Q: A tyrosine on one of the target's helices sits in the middle of this binding site, with a nanobody's loops gathered around it. The target is a Dabb family protein from an unclassified Aureispira.

Its sequence is: MGCKLEKMLRHIVLFKIFDPEHNIPKAMAFFYTLPEIEEVQHFSLQQDQDSILLYTEFESKAALKIYLEHDIHTEVKRNTERLIEEKKIFDF

The starting nanobody is: QVQLVESGGGLVQAGGSLRLSCTASGRTFSLIAIAWFRQAPGKERDRVSAIYLEGDVPWYHDSVKGRFTISRDNAKNTVYLQMNSLKPEDTAVYYCAAMDRTEIRPGRPYSYWGQGTQVTVSS

In silico complex, binder last:
């Protein structure tokens, strides 16, 4: 009761994937490495025919920044960027 | 709820080969990945290879790429790590681990672990 707790920061990314039948499994494999990053407080992936929804939660904007700059995240981005046709980011 | 049983470790001379096996049993329907980790004395535990079970998509650490091959026999619920051209620096305890889509924990996404198997590569 003595400290104010902030609501978790939600970082949500919708990816549209080129050639989804072949590339969604590849992208999913890399995305499943992201929860190894300690700052990720919640993690889920959903998919449909041509898209992946990545749901993450963080304690703060500082924690999100550490996640985005983490070596694991950089490796995932490097290996998936060519598979991604479009992405939209929703932070709230 | 899931048990992982490793086998195939041992002593081998440099340049030799070993095949590790990891058999999963129990409530395996929600497993999404099987990974091999290794830990040498005084070192951090490192992920060596993994296989994403939907589509059998492999991943390899750069230090083992071209020498190790991960594969799966779905009928046997078994994942193999074929280790070729072994080097003394590959000496470690090797652990099989599984990620369950219903139990992905922050920082520790692998919920199930085997007891480990020793691999020793002599020069």

How do they meet?

A: Every structure and binding outcome here comes from computational prediction, not measurement. Numbering is sequential along each chain, with no antibody scheme.

That tyrosine is target Tyr32, and it touches binder Ile32 in CDR1, Tyr52 in CDR2, and Met99 and Ile104 in CDR3. CDR3 also covers target Pro35, while the binder's framework Arg47 forms a salt bridge with target Glu36. Each mutant is built on the best design so far, and its substitutions are kept only if it improves on that design.

Q: Binder Tyr52 lies against target Pro25, Met28, Ala29 and Tyr32. Is p.Tyr52Phe predicted to be an improvement?

A: No, it is roughly equal to the starting design. Phenylalanine keeps the contacts with target Ala29 and Tyr32 and gives up the others, which suggests that the hydroxyl contributes little.

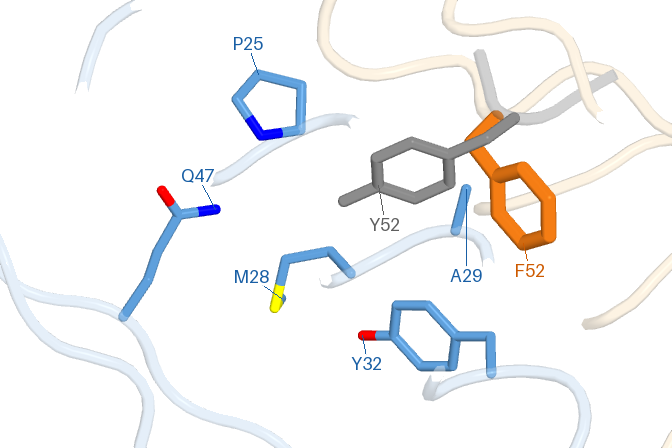
The p.Tyr52Phe substitution is shown with the old side chain gray, the new one orange, and target Pro25, Met28, Ala29, Tyr32 and Gln47 blue. Each close-up shows one of several predicted models, with close polar atoms joined by dashes; the discussion ignores those that don't recur across predictions.

Q: Binder Ile32 rests on target Tyr32, and binder Tyr110 grazes target Glu36. Where does p.Ile32Arg with p.Tyr110Glu stand?

A: Far behind the starting design, with no reliable binding position predicted. Arginine puts a charge into a nonpolar contact, and glutamate may repel target Glu36, but their effects cannot be separated.

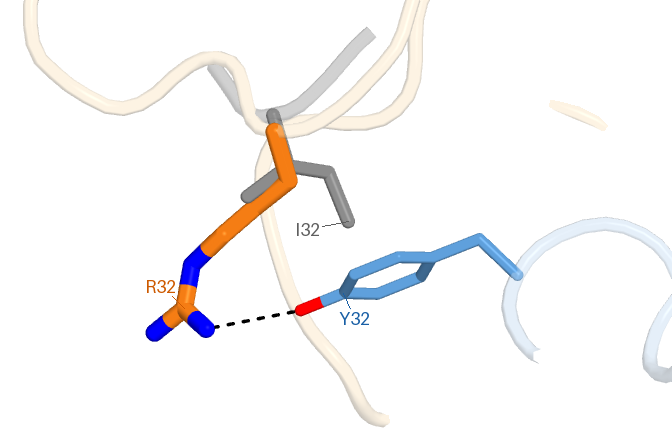
The p.Ile32Arg substitution is shown with target Tyr32.

Q: Binder Ala33, in CDR1, makes no lasting contact with the target. How does p.Ala33Met bind by comparison?

A: It is predicted to bind much more tightly, and becomes the best design so far. Met33 reaches target Tyr32. Its long, flexible, nonpolar side chain probably fills space beside the ring that alanine leaves empty.

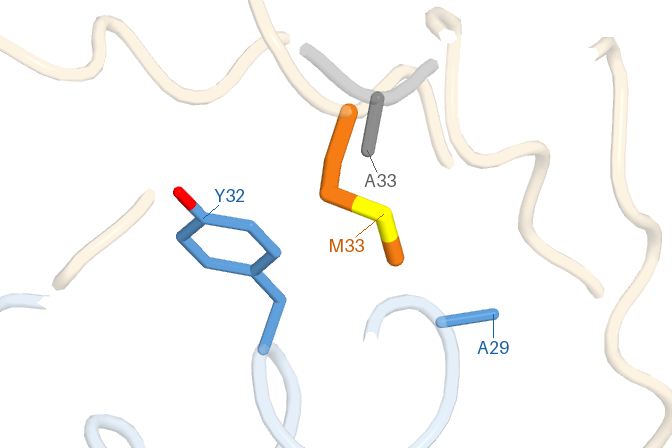
The p.Ala33Met substitution is shown with target Ala29 and Tyr32.

Q: Binder Arg108, in CDR3, only brushes target Pro35. Does p.Arg108Asn make a better binder?

A: No, the prediction is about the same. Asparagine touches that proline just as lightly, so arginine's length and charge seem unnecessary here.

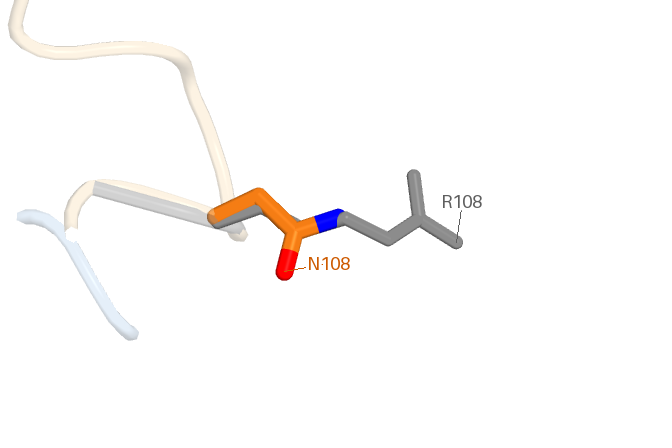
The p.Arg108Asn substitution is shown with no target residue near enough to draw.

Q: Binder Val57, in CDR2, meets target Pro25, Lys26 and Ala29, while binder Ile104 sits among target Tyr32, Pro35 and Phe43. Does p.Val57Leu with p.Ile104Met bind more tightly than the best design so far?

A: No, it is predicted to bind less tightly. Both new residues keep the same partners, but binder Met33 loses its contact with target Tyr32. The altered shapes may disturb neighboring packing, though neither substitution can be singled out.

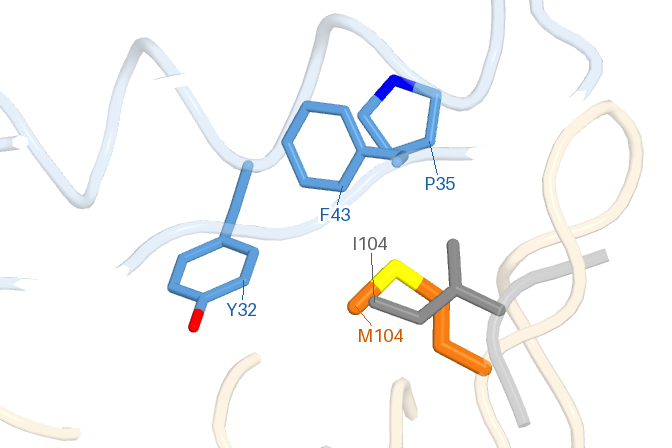
The p.Ile104Met substitution is shown with target Tyr32, Pro35 and Phe43.

Q: Binder Glu54, in CDR2, skims target Pro25 and Gln47. What is the outcome of p.Glu54Pro?

A: Predicted binding is essentially unchanged, so the substitution is not kept. Proline makes only a faint contact with target Pro25, and this edge of the loop apparently tolerates a stiffer backbone.

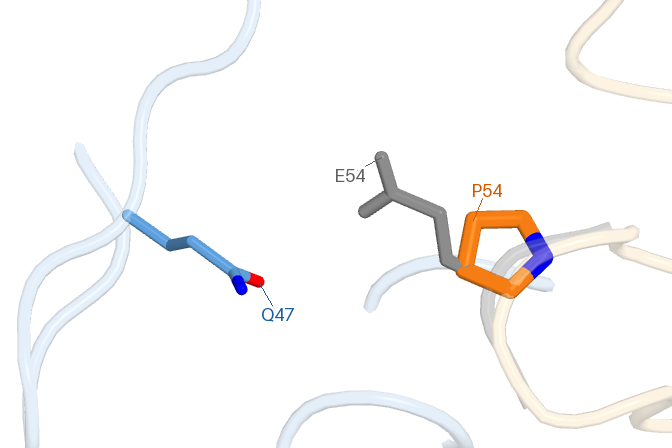
The p.Glu54Pro substitution is shown with target Gln47.

Q: In the best design so far, binder Tyr52 also hydrogen-bonds to target Gln47. Binder Gly107, in CDR3, shares a backbone hydrogen bond with target Pro35. Is p.Tyr52Ala with p.Gly107Asp an improvement?

A: No, it is a large predicted step backward. The nanobody adopts a different pose, with Ala52 against target Phe92 and Asp107 just reaching target Ser44 and Leu45. Losing the ring, the glycine or both may undo the original fit.

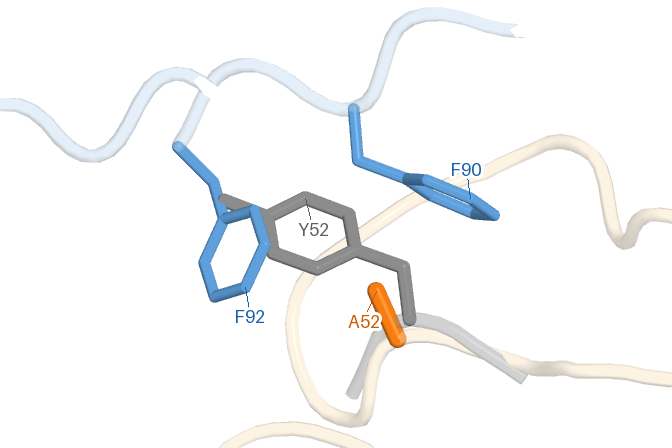
The p.Tyr52Ala substitution is shown with target Phe90 and Phe92, with the old binder laid onto the new pose.

Q: Binder Pro106, in CDR3, leans on target Val40 and Gln41, while binder Tyr52 covers the helix from target Pro25 to Tyr32. Where does p.Tyr52Trp with p.Pro106Asp stand?

A: Far behind the best design so far, and the prediction settles on no trustworthy pose. Tryptophan may crowd the helix, and aspartate replaces a rigid nonpolar ring with a charge. Either could be responsible.

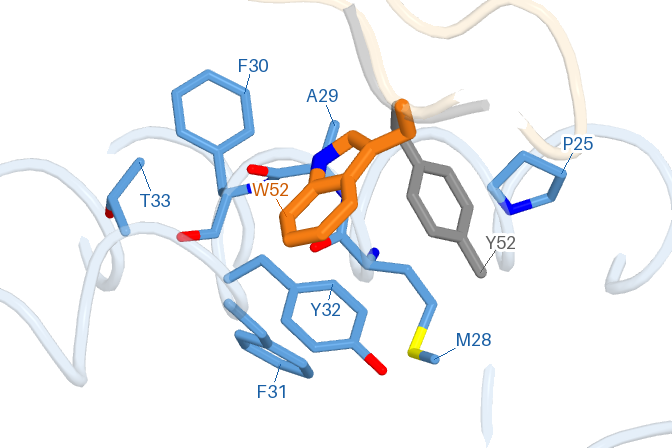
The p.Tyr52Trp substitution is laid onto the earlier design's pose, with target Pro25 and Met28 through Thr33.

Q: Binder Ser30, in CDR1, has no consistent partner on the target. How does p.Ser30Asn bind?

A: It is predicted to bind much as the best design so far does. Asparagine finds no partner either, probably because the position lies outside the contact surface.

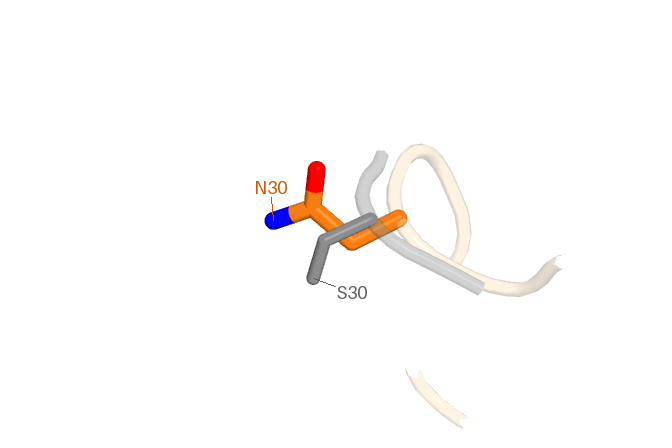
The p.Ser30Asn substitution is shown with no target residue in drawing range.

Q: Binder Gly107 has that backbone bond to target Pro35. Does p.Gly107Asp alone make a better binder?

A: No, a far worse one in the prediction. Asp107 has no stable contact with the target, and a new hydrogen bond from binder Tyr110 to target Glu36 does not compensate. Glycine probably permits a close approach or backbone turn that aspartate resists. This substitution could therefore explain the earlier paired result, leaving the cost of p.Tyr52Ala unknown.

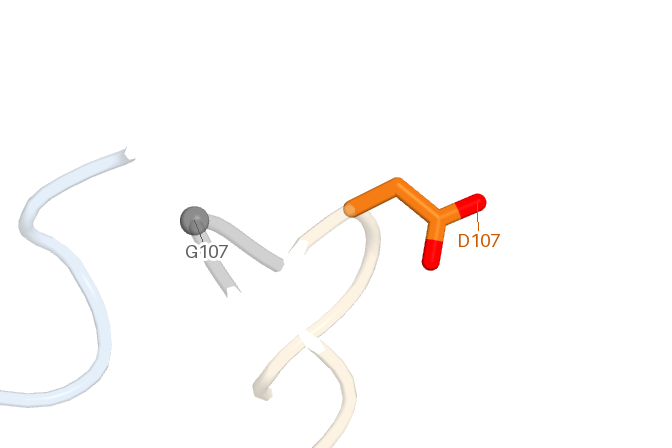
The p.Gly107Asp substitution is shown with the old binder laid onto the new pose and no target residue near enough to draw.

Q: Binder Met99 touches target Tyr32, as does binder Tyr52 from its place on the helix. Does p.Tyr52Val with p.Met99Ile bind more tightly?

A: No, predicted binding is much weaker, with no dependable pose. Both replacements are shorter and branch near the backbone, so they may fit poorly around target Tyr32. Their separate costs are unknown.

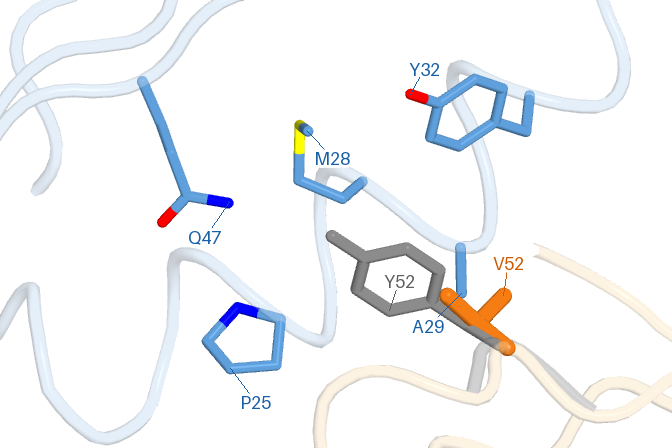
The p.Tyr52Val substitution is laid onto the earlier design's pose, with target Pro25, Met28, Ala29, Tyr32 and Gln47.

Q: Binder Tyr52 lies along the helix, and binder Ile104 contacts target Tyr32, Pro35 and Phe43. What comes of p.Tyr52Ser with p.Ile104Tyr?

A: Predicted binding is severely impaired. Ser52 retains only target Ala29. Tyr104 gains target His42 and a hydrogen bond to the backbone of target Val40, but leaves target Tyr32, and binder Gly107 loses its backbone bond. Serine may uncover the helix while the bulkier tyrosine displaces CDR3.

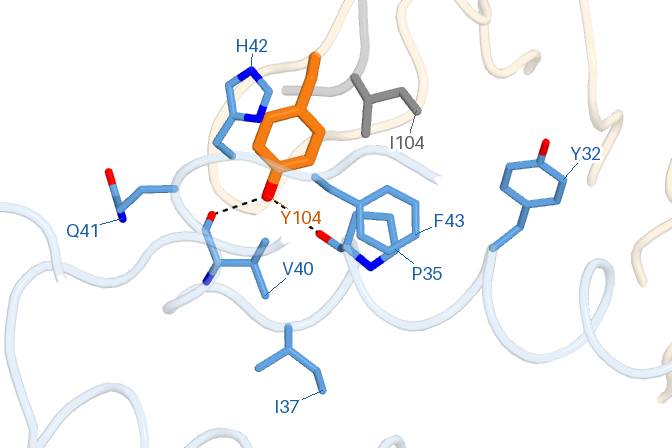
The p.Ile104Tyr substitution is shown with target Tyr32, Pro35, Ile37 and Val40 through Phe43.

Q: Binder Arg101, in CDR3, has no regular target contact, and binder Glu54 lightly touches target Pro25 and Gln47. Is p.Glu54Pro with p.Arg101Asn an improvement?

A: Yes, it is a predicted improvement, and both substitutions join Met33 in the best design so far. Asn101 lies against target Tyr32 and hydrogen-bonds to it, while Pro54 only grazes target Pro25. Since p.Glu54Pro alone makes little difference, the gain probably comes from asparagine, whose short amide suits a tyrosine partner.

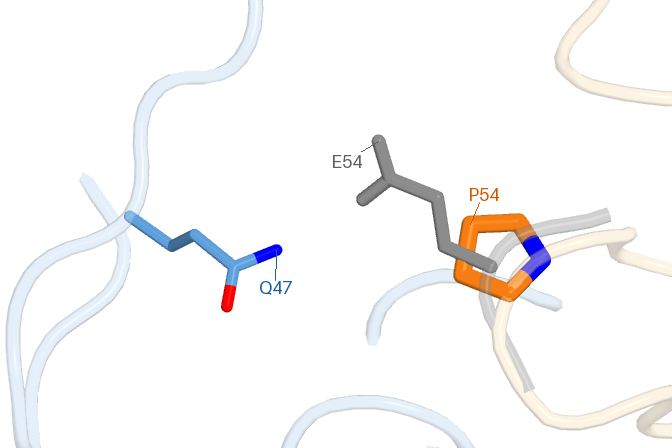
The p.Glu54Pro substitution of this pair is shown with target Gln47.

Q: Binder Tyr52 still rests on target Pro25, Met28, Ala29 and Tyr32. Where does p.Tyr52Leu stand?

A: Behind the best design so far in predicted binding. Leucine keeps those partners except Pro25. A hydrogen bond from binder Trp59 to target Glu75 also disappears, though binder Asp62 gains a salt bridge with target Arg78. Given that phenylalanine is tolerated, a flat aromatic ring seems to suit this helix better than a branched chain.

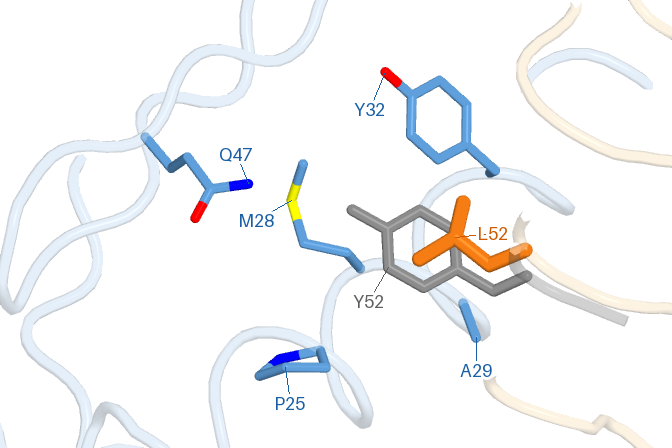
The p.Tyr52Leu substitution is shown with target Pro25, Met28, Ala29, Tyr32 and Gln47.

Q: Binder Pro109, in CDR3, sits against target Pro35 and Glu36. How does p.Pro109Gln bind?

A: It is predicted to bind far more weakly. Glutamine touches target Pro35 and hydrogen-bonds to its backbone, but binder Gly107 loses its own bond there. Binder Asn101 loses its packing against target Tyr32, and binder Trp59 its bond to target Glu75. The longer side chain may compete with Gly107 and shift the loop.

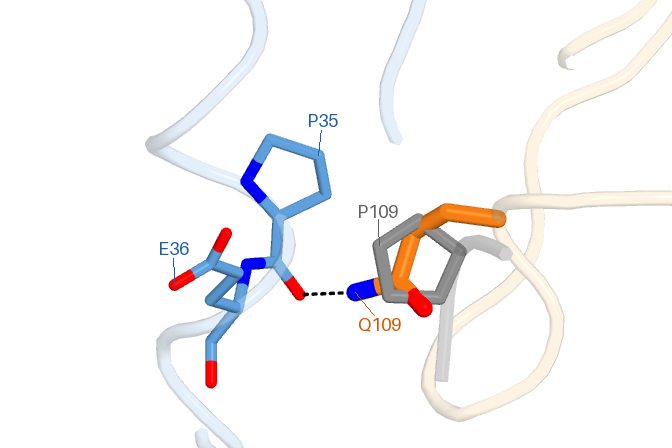
The p.Pro109Gln substitution is shown with target Pro35 and Glu36.

Q: Binder Met33 presses against target Tyr32. Does p.Met33Ile make a better binder?

A: No, it is predicted to be a worse one. Isoleucine still touches that tyrosine, but the bond between binder Trp59 and target Glu75 is lost. Methionine's reach and flexibility probably matter beyond simply being nonpolar.

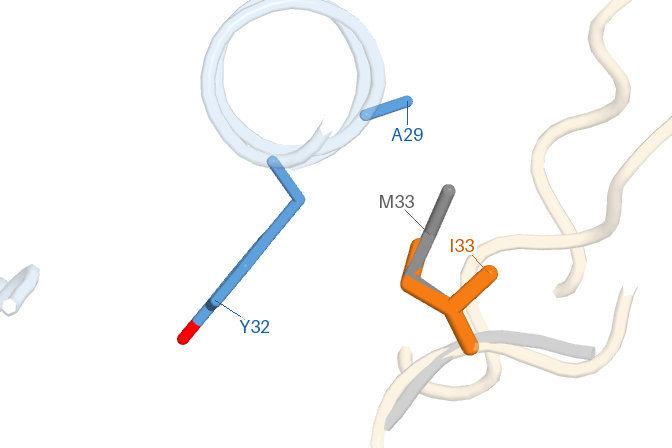
The p.Met33Ile substitution is shown with target Ala29 and Tyr32.

Q: Binder Ile32 also contacts target Tyr32. Does p.Ile32Val bind more tightly?

A: No, it is expected to bind about as tightly. Valine preserves the contact, so isoleucine's extra carbon seems dispensable.

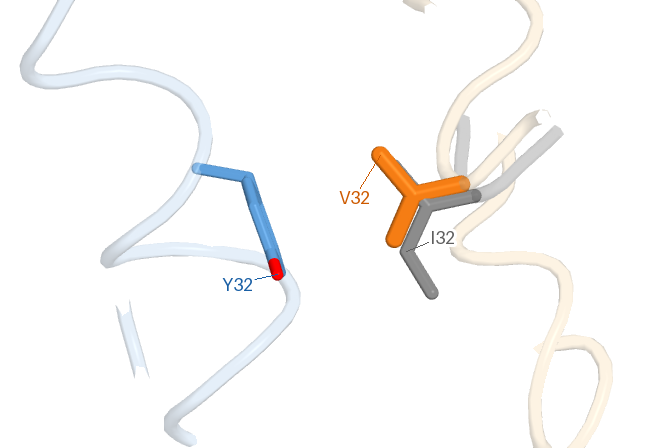
The p.Ile32Val substitution is shown with target Tyr32.

Q: Returning to binder Pro109, against target Pro35 and Glu36, what is the outcome of p.Pro109Gly?

A: Predicted binding is about unchanged. Glycine scarcely reaches target Pro35, but new backbone hydrogen bonds join binder Gly107 to target Val40 and binder Arg108 to target Pro35, which binder Met99 now touches too. A more flexible loop may recover what the proline ring provides, so compactness could matter more here than rigidity.

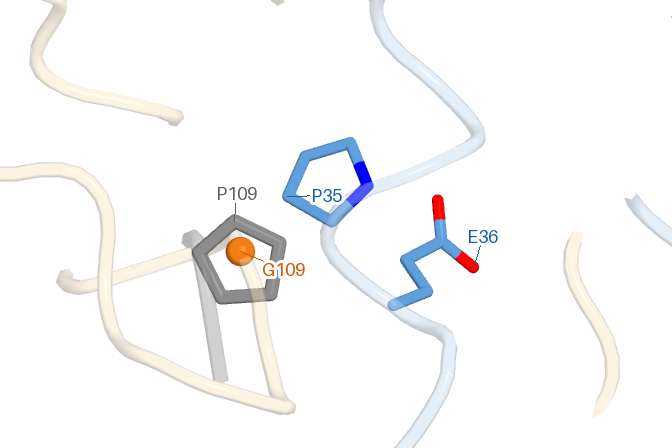
The p.Pro109Gly substitution is shown with target Pro35 and Glu36.

Q: Binder Pro106 now rests on target Gln41, and binder Tyr52 on its usual stretch of helix. Is p.Tyr52Lys with p.Pro106Arg an improvement?

A: No, it is a large predicted step backward, with no convincing pose. Lysine brings a charge to a mostly nonpolar patch, and arginine may disrupt the CDR3 turn, but the pair does not reveal which matters more.

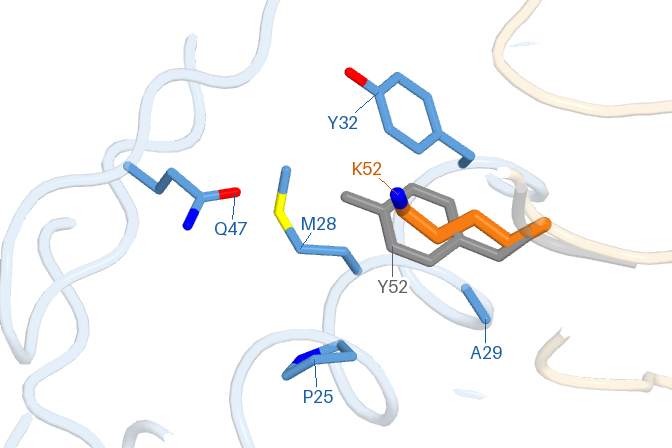
The p.Tyr52Lys substitution is shown with target Pro25, Met28, Ala29, Tyr32 and Gln47.

Q: Which design is best overall?

A: The one carrying p.Ala33Met, p.Glu54Pro and p.Arg101Asn. It is predicted to bind far better than the starting nanobody, and its interface is modelled with confidence.

Its sequence is: QVQLVESGGGLVQAGGSLRLSCTASGRTFSLIMIAWFRQAPGKERDRVSAIYLPGDVPWYHDSVKGRFTISRDNAKNTVYLQMNSLKPEDTAVYYCAAMDNTEIRPGRPYSYWGQGTQVTVSS

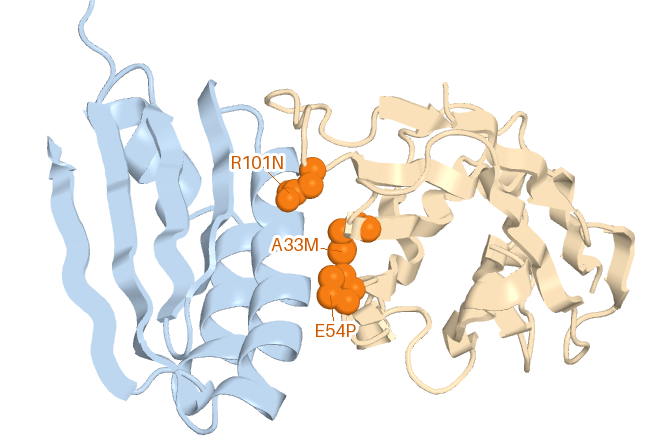
The whole final complex is shown with the target pale blue, the binder pale orange, and the side chains that differ from the start as orange spheres.

Q: What does this target want from a binder?

A: The predictions favor surrounding target Tyr32. On the binder, that means a long, flexible methionine at 33, a short hydrogen-bonding asparagine at 101, and isoleucine or valine at 32. Position 52 favors an aromatic ring the size of tyrosine or phenylalanine. Binder Met99 and Ile104 complete the cluster, though they, like Pro106, are changed only in paired substitutions, so their individual needs are less certain.

Around target Pro35, the predictions favor a close-fitting CDR3, with glycine at 107 for the backbone bond and a compact proline or glycine at 109. The best design also keeps binder Arg47 paired with target Glu36 and binder Trp59 with target Glu75. Binder positions 30, 54 and 108 tolerate the substitutions tried.

The predictions disfavor aspartate at binder position 107, glutamine at 109, and branched aliphatic side chains at 33 or 52. Paired mutants that put charges into nonpolar contacts also fare badly. An extra hydrogen bond elsewhere is not expected to repay a poorer fit around target Tyr32 and Pro35.